Refining a nanobody against a NO VEIN C-terminal domain

Our target is a Protein NO VEIN C-terminal domain-containing protein from Alphaproteobacteria, possibly just one domain of it: MTAQDPLMEFTGSSVNGLNEAPPLFLESAPVLSSDDNVRHEGLDRLVRKFDPADRDDRNRALGLSGEETILLFERKRLTDAGMPELAGKIRWVSQEDGDGAGYDIRSFDFSGYERLLEVKTTRGYQKTPFYLSRNELEFSEERPDAFRIVRLYDFARVPRAFELSPPLNKVVRIRPESYKASFA

Our starting nanobody is: QVQLVESGGGLVQPGGSLRLSCAASGFTISSAIMGWYRQAPGKQRELVARFYAGGGKMYADSVKGRFTISGDNAKNTVYLQMNSLKPEDTAVYYCNALRGKSGGRRGAEQYWGQGTQVTVSS

A model of the two together, with the target as the first chain:
Amino acid sequence: MTAQDPLMEFTGSSVNGLNEAPPLFLESAPVLSSDDNVRHEGLDRLVRKFDPADRDDRNRALGLSGEETILLFERKRLTDAGMPELAGKIRWVSQEDGDGAGYDIRSFDFSGYERLLEVKTTRGYQKTPFYLSRNELEFSEERPDAFRIVRLYDFARVPRAFELSPPLNKVVRIRPESYKASFA
Amino acid sequence: QVQLVESGGGLVQPGGSLRLSCAASGFTISSAIMGWYRQAPGKQRELVARFYAGGGKMYADSVKGRFTISGDNAKNTVYLQMNSLKPEDTAVYYCNALRGKSGGRRGAEQYWGQGTQVTVSS
């Protein structure tokens, strides 16, 4: 076994045919607050020092754990509905195809239309902030029919999840955090 | 450089117990998703248990209440305690690790052990 070709060992055998999933409670998404009169520049800097969104974004193992959880849940959902062939088409895109797609998992609804899932995992509470990359935001605008954010929270205890559908600016408040600089 | 070495398999009567160990080297188990899989003759490999980086655990329905996955960070070892064993549990058991890729935030590298045989026979 070599580190140079780990994906050969992942050739679908690890989770293929599995109809098991961790317990997961699905919920309605929290309502976007309309309180827009409180903005604190100095407090924003202090919040970044203790920023759970940055903590979670940097925790690759937590992110992978959340992605696998949702993959197994989606497979079980379709298999339990009597659609094992459709469940077999579910793909862990971020693991198998790399970082370019703008979502983690290709799944399906009961009619066979795509559900293109971006999983955001936290050990924190329901309203814990999270980051979106530019690629993910652009993809949500490109495929609003199919793109969904799956927010997975309280992960260390009993995972709970809700979904967010585009347009994302109607369901969360988005603030740009970084800029690309170049000489070209 | 990454290695997973399983031990603890063997022959046991129905109702018996075995404890499988997976000693990891080349990475820290607390930074990976660890798991046990099994493959019976003529069947596809199936997930038995997962030990997530967040501390969560997952079990296949067929083993819930009988099997327990655990980890010892000091020994860098993951265990599968198998109680109330049944003939249907007969398989080669494999340790699996998923690690984050170097230099990227998405995707993982997957590693497998060589497997240890468990046979439950009356």
């Amino acid at each position: 076994m070599t580190a140079q070709d780990p994906l050969m060992e992942f050739t679908g055998s690890s989770v293929n045919g599995l109809n098991e999933a961790p317990p997961l409670f699905l919920e309605s998404a929290p309502v976007l607050s309309s309180d827009d009169n409180v903005r604190h520049e100095g407090l924003d800097r202090l919040v970044r020092k203790f920023d759970p969104a940055d903590r979670d974004d940097r925790n690759r193992a937590l992110g992978l754990s959340g992605e696998e959880t949702i993959l197994l849940f989606e497979r079980k959902r379709l298999t339990d509905a009597g659609m094992p062939e459709l469940a077999g088409k579910i793909r862990w895109v971020s693991q198998e195809d790399g970082d370019g797609a703008g979502y983690d998992i290709r799944s399906f609804d009961f009619s066979g239309y795509e559900r293109l899932l971006e999983v955001k995992t936290t050990r924190g509470y329901q309203k814990t902030p999270f980051y979106l990359s530019r690629n993910e935001l652009e993809f949500s605008e490109e495929r609003p029919d199919a793109f969904r954010i799956v927010r997975l929270y309280d992960f260390a205890r009993v995972p709970r999840a809700f979904e967010l559908s585009p347009p994302l600016n109607k369901v969360v408040r988005i603030r740009p955090e970084s800029y690309k600089a170049s000489f070209a | 450089q990454v290695q997973l070495v399983e031990s603890g398999g063997g022959l046991v009567q129905p109702g018996g117990s075995l404890r499988l160990s997976c000693a990891a080297s080349g990475f820290t188990i607390s930074s990976a998703i660890m798991g046990w899989y099994r493959q019976a003759p003529g069947k596809q490999r199936e997930l038995v248990a997962r030990f997530y980086a967040g501390g969560g655990k997952m079990y296949a329905d067929s083993v819930k209440g009988r099997f327990t996955i655990s980890g010892d960070n000091a020994k860098n070892t993951v265990y599968l305690q198998m109680n109330s064993l049944k003939p249907e549990d007969t398989a080669v058991y494999y340790c699996n690790a998923l690690r984050g890729k170097s230099g990227g935030r998405r995707g993982a590298e997957q590693y497998w052990g060589q497997g240890t045989q468990v046979t439950v026979s009356s």

The site combines a helical face, including the target's R60, L64, S65 and E68, with loops around its S14, E20 and P22 and a short helix holding its Q95. Positions are counted sequentially along each chain, without an antibody numbering scheme. Every structure here is computed, and every effect on binding reflects a prediction model's judgment of the interface, not a measurement. We compare each candidate with the incumbent, the best design so far.

1. We begin with R to M at position 50 and G to N at position 104, and the candidate is far less likely to bind, by the model. In CDR2, R50 forms a salt bridge with the target's E68, while G104 in CDR3 only grazes its R60. The candidate finds no reliable placement. Losing the charge pair is a plausible cause, though two things change at once.

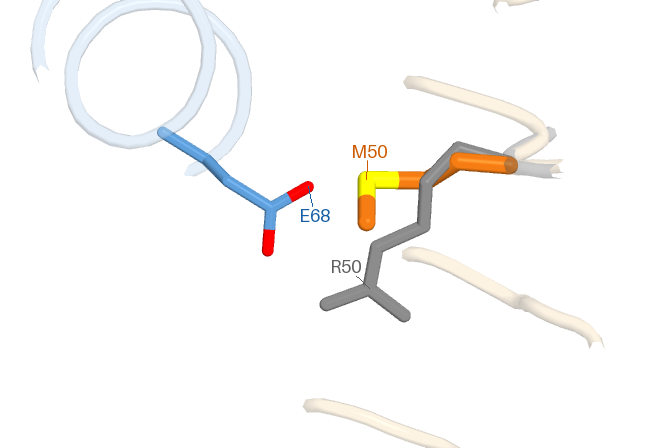
R to M at position 50, overlaid on the earlier pose near the target's E68, with the old side chain gray, the new one orange and target residues blue. Dashes in these pictures mark polar contacts in a single prediction; the discussion ignores those that don't recur across predictions.

2. Next come G to S at position 56 and A to S at position 108, which together are expected to enhance affinity. In CDR2, position 56 goes from no steady contact to brushing the target's loop around F155. In CDR3, S108 still rests on the target's L64, and its hydroxyl offers a side-chain hydrogen bond to the target's Q95, which alanine binds only through backbone. The binder's Q110 also gains a bond to the target's S14. We cannot divide the credit, and both serines enter the incumbent.

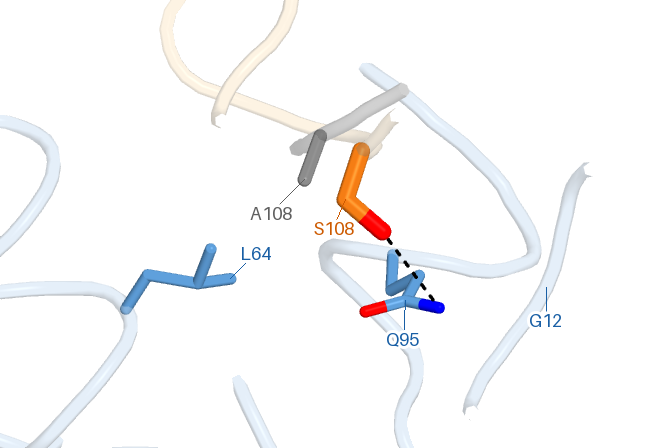
A to S at position 108, with the target's G12, L64 and Q95.

3. With G to A at position 104, predicted binding is essentially unchanged. Both residues hydrogen-bond to the target's R60 through their backbone, so the methyl group seems to add little. The incumbent stays.

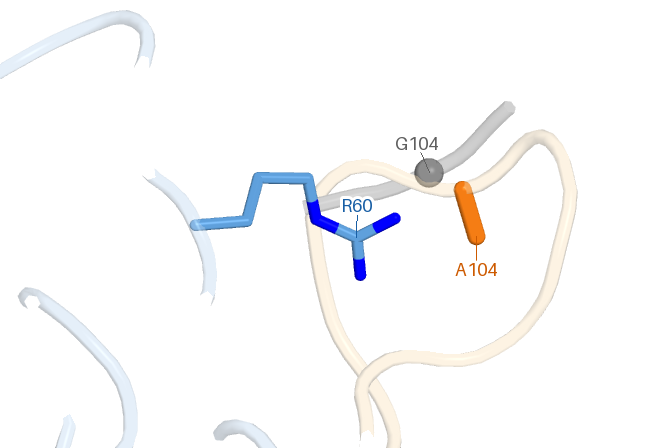
G to A at position 104, beside the target's R60.

4. Q to D at position 110 is predicted to bind much more tightly. Like glutamine, this CDR3 aspartate hydrogen-bonds to the side chain and backbone of the target's S14, and it also packs against neighboring S13. A short carboxylate may be the better acceptor for this loop. The pose shifts too: the binder's L47 now packs on the target's E20, and the binder's D61 no longer sits near that like charge. This becomes the incumbent.

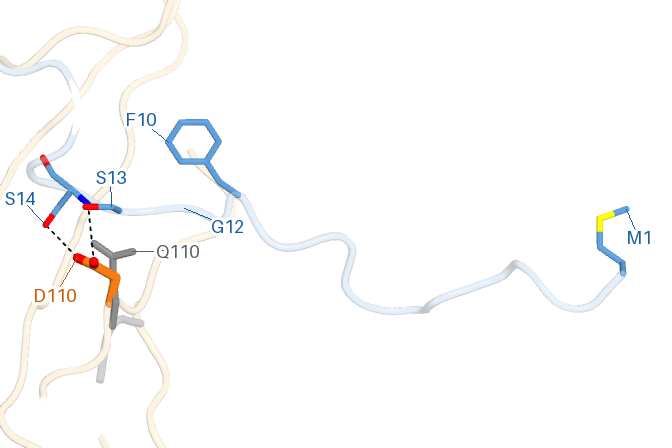
Q to D at position 110, with the target's F10, G12, S13 and S14.

5. Now we pair I to L at position 33 with M to I at position 58, and expect greatly reduced affinity. In CDR1, leucine keeps the target's L64 and S65 but trades its E68 for A61. In CDR2, methionine spans the target's E20, A21, P22 and L72, whereas isoleucine reaches only P22. The pose moves, and framework Y37 loses the target's S14. Either replacement could be responsible, and we keep neither.

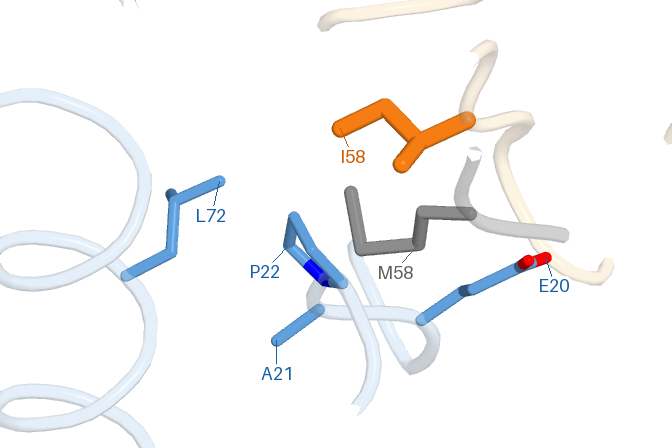
M to I at position 58, with the target's E20, A21, P22 and L72.

6. Y to L at position 52, together with R to Q at position 99, leaves the nanobody far less likely to bind, by the model. In CDR2, Y52 packs against the target's P22, S65, E68 and F155 and hydrogen-bonds to E68, while R99 in CDR3 hardly meets the target. No dependable complex emerges. Leucine lacks both ring and hydroxyl, making it the likelier culprit.

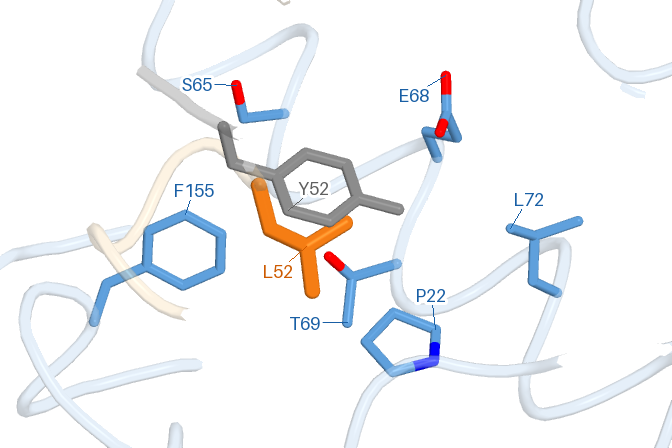
Y to L at position 52, overlaid on the earlier pose with the target's P22, S65, E68 and F155.

7. The candidate with G to K at position 55 and G to R at position 107 is predicted to bind much more weakly. Position 55 skims the target's A156 either way. G107 makes backbone hydrogen bonds to the target's R60 and Q95, but arginine merely brushes Q95, and the binder's S108 loses its packing on the target's L64. Perhaps this stretch of CDR3 needs glycine's flexibility, though the lysine may contribute.

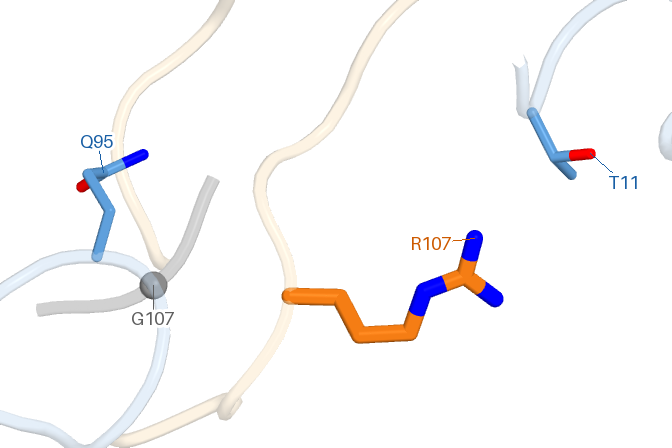
G to R at position 107, with the old binder overlaid on the new pose near the target's T11 and Q95.

8. On its own, I to Y at position 33 is expected to reduce affinity sharply. Isoleucine fits against the target's L64, S65 and E68; with tyrosine, the model cannot settle on a pose. The ring is probably too large for this spot on the helix.

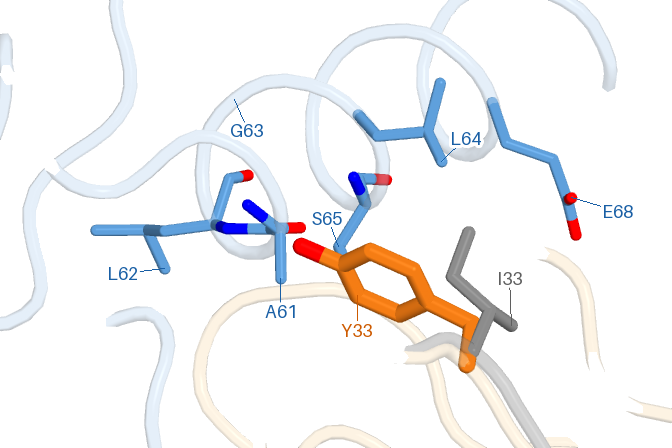
I to Y at position 33, overlaid on the earlier pose with the target's L64, S65 and E68.

9. Take S to N at position 108 with D to H at position 110: by the model, binding becomes much less likely. Asparagine packs on the target's Q95 but gives up serine's hydrogen bonds and its contact with the target's L64. Histidine leaves the target's S13 and S14, only grazing its L7 and F10. As the pose shifts, the binder's Y37 also loses the target's S14. Two polar anchors go together, so we cannot blame just one.

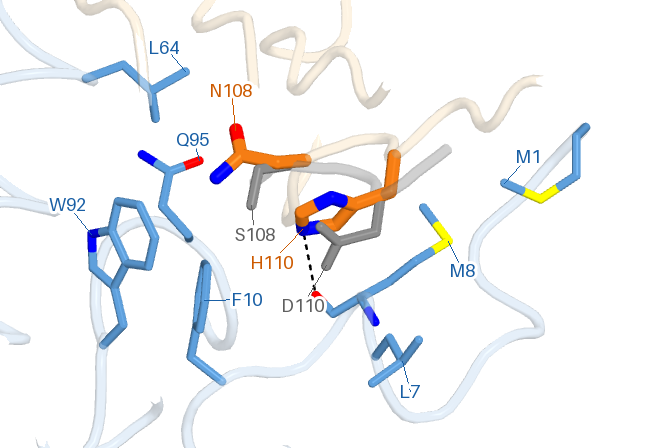
S to N at position 108 and D to H at position 110, with the target's L7, F10, L64 and Q95.

10. M to V at position 58 gives a candidate predicted to bind far more weakly. Of methionine's partners on the target, valine keeps P22 and loses E20, A21 and L72. Here the replacement stands alone, and it suggests that a short, branched side chain cannot cover this patch.

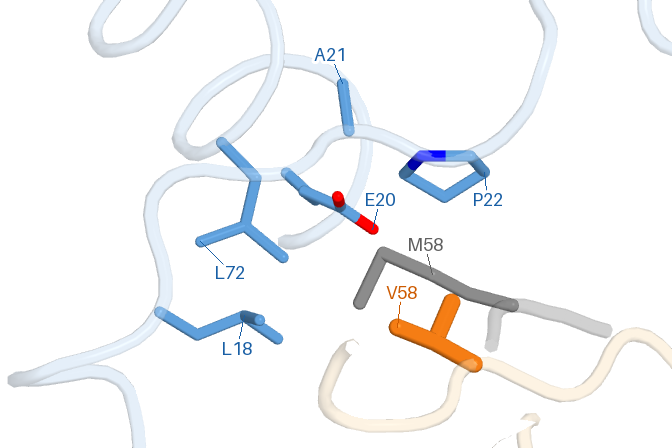
M to V at position 58, with the target's E20, A21, P22 and L72.

11. For M to R at position 58 and R to K at position 105, we expect a large drop in affinity. R58 reaches the target's E20, P22 and L72, but brings charge into a partly nonpolar patch, and the binder's D61 again approaches the target's acidic E20. In CDR3, K105 abandons the target's D57 and R60 for salt bridges with its D104, E118 and E136, close to its positive K120. Length alone may not suffice at 58, although the lysine clouds that reading.

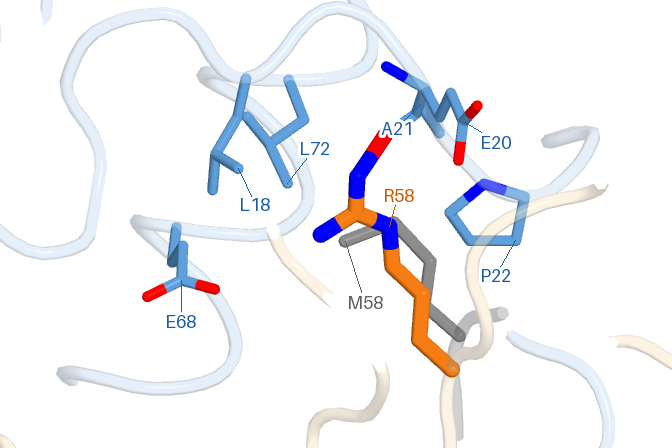
M to R at position 58, with the target's E20, A21, P22 and L72.

12. Combining R to L at position 50 with R to D at position 105 makes binding far less likely, by the model. In the incumbent, R50 bridges the target's S14 and E68, and R105 pairs with its D57. The candidate has no trustworthy pose. Leucine cannot form a salt bridge, and aspartate would face a like charge, so either could do harm.

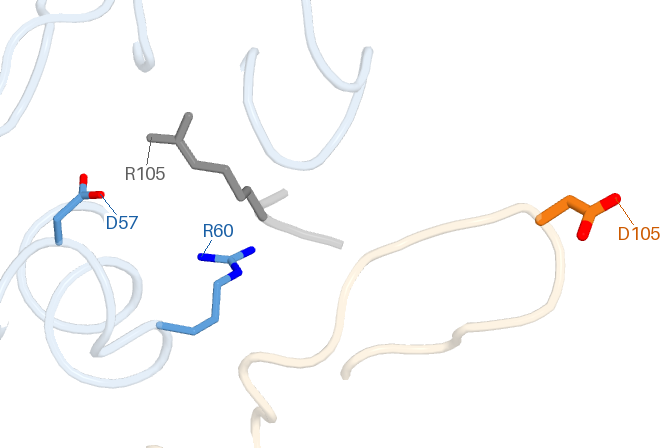
R to D at position 105, overlaid on the earlier pose with the target's D57 and R60.

13. S to K at position 31 is predicted to bind about as tightly as the incumbent. Both side chains only skim the target's A61, so this CDR1 position appears peripheral. We retain serine.

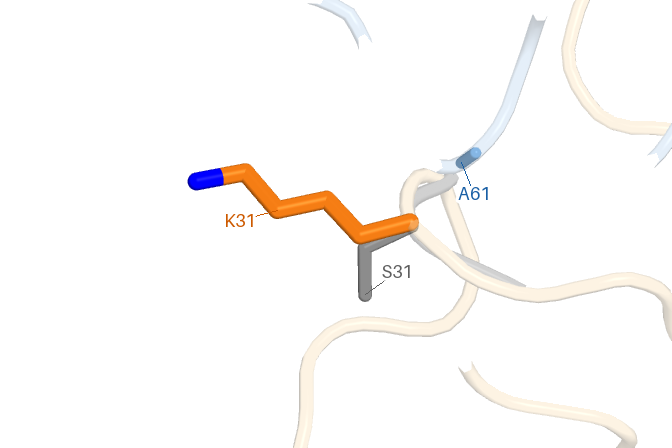
S to K at position 31, beside the target's A61.

14. G to Q at position 100 is expected to leave affinity much as it is. Glycine lightly touches the target's R60 and L64. Glutamine adds a hydrogen bond to the target's Q95, but the binder's G107 loses one to the target's R60. These may cancel, and the incumbent stands.

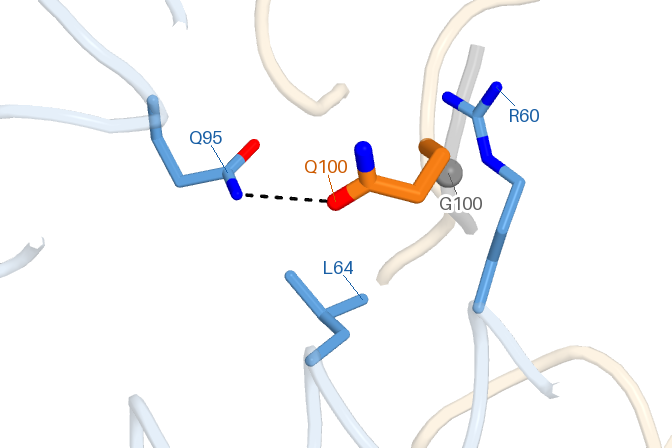
G to Q at position 100, with the target's R60, L64 and Q95.

15. With G to P at position 100 and R to Y at position 106, the candidate is predicted to bind more tightly. Proline packs against the target's R60, A61 and L64 and may stiffen CDR3. Tyrosine exchanges arginine's salt bridge with the target's D99 for packing on its Q95, D97 and G98. The backbone bond to the target's R60 passes from the binder's G107 to K101. Both replacements join the incumbent, with their separate shares unknown.

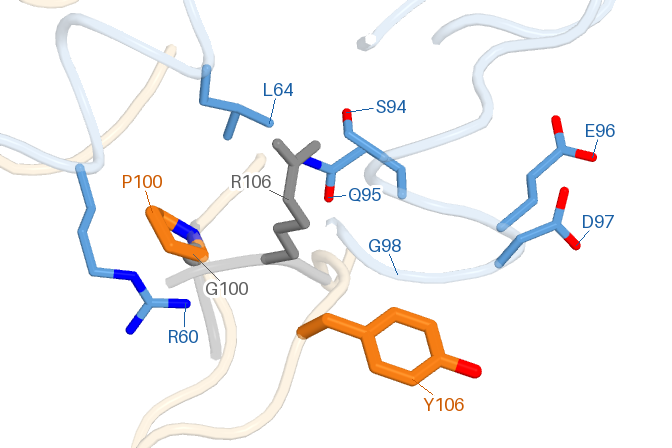
G to P at position 100 and R to Y at position 106, with the target's R60, L64, Q95, D97 and G98.

16. R to L at position 50, this time with G to L at position 107, is expected to reduce affinity greatly. R50 holds the target's S14 and E68, while G107 now only brushes its R60, S94 and Q95. Again no convincing pose appears. Every candidate lacking R50 behaves this way, which implicates the arginine, although each carries a second replacement.

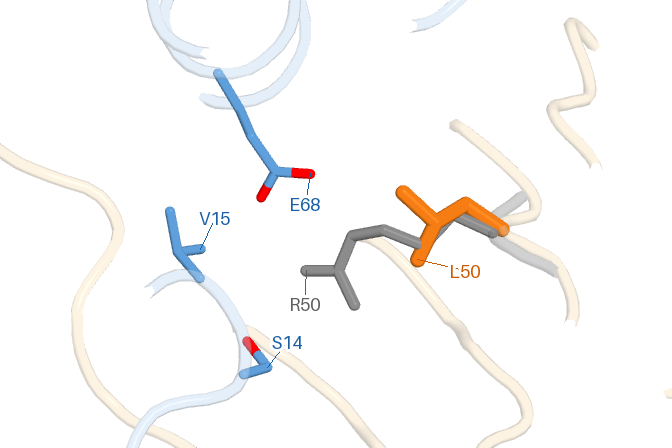
R to L at position 50, overlaid on the earlier pose with the target's S14, V15 and E68.

The best design overall is candidate 15, carrying S56, P100, Y106, S108 and D110. Its interface is confidently modelled, and it is predicted to bind far more tightly than the starting nanobody.

Its sequence is: QVQLVESGGGLVQPGGSLRLSCAASGFTISSAIMGWYRQAPGKQRELVARFYAGGSKMYADSVKGRFTISGDNAKNTVYLQMNSLKPEDTAVYYCNALRPKSGGRYGSEDYWGQGTQVTVSS

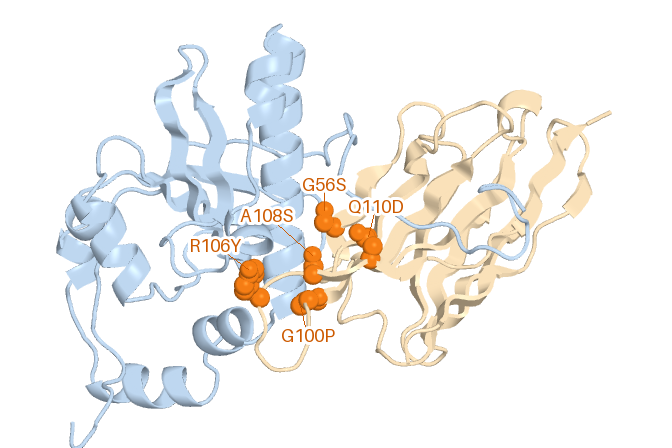
The final complex, with the target pale blue, the binder pale orange and side chains that differ from the start as orange spheres.

So what does this target want? The predictions favor a positive charge at binder position 50 and an aromatic hydrogen-bond donor at 52, both meeting the target's E68. They favor compact, nonpolar isoleucine at 33 against the helix, and long, uncharged methionine at 58 across the target's P22 and L72. Aspartate at 110, holding the target's S14 alongside framework Y37, is the clearest single gain. Serines at 56 and 108 are favored as a pair, as are proline at 100 and tyrosine at 106. Positions 31 and 104 tolerate lysine and alanine, respectively, without predicted benefit.

The predictions argue against a bulky ring at 33 and short, branched side chains at 58. On evidence from paired replacements only, they also discourage removing R50, Y52, R105 or D110, or putting a large side chain at 107.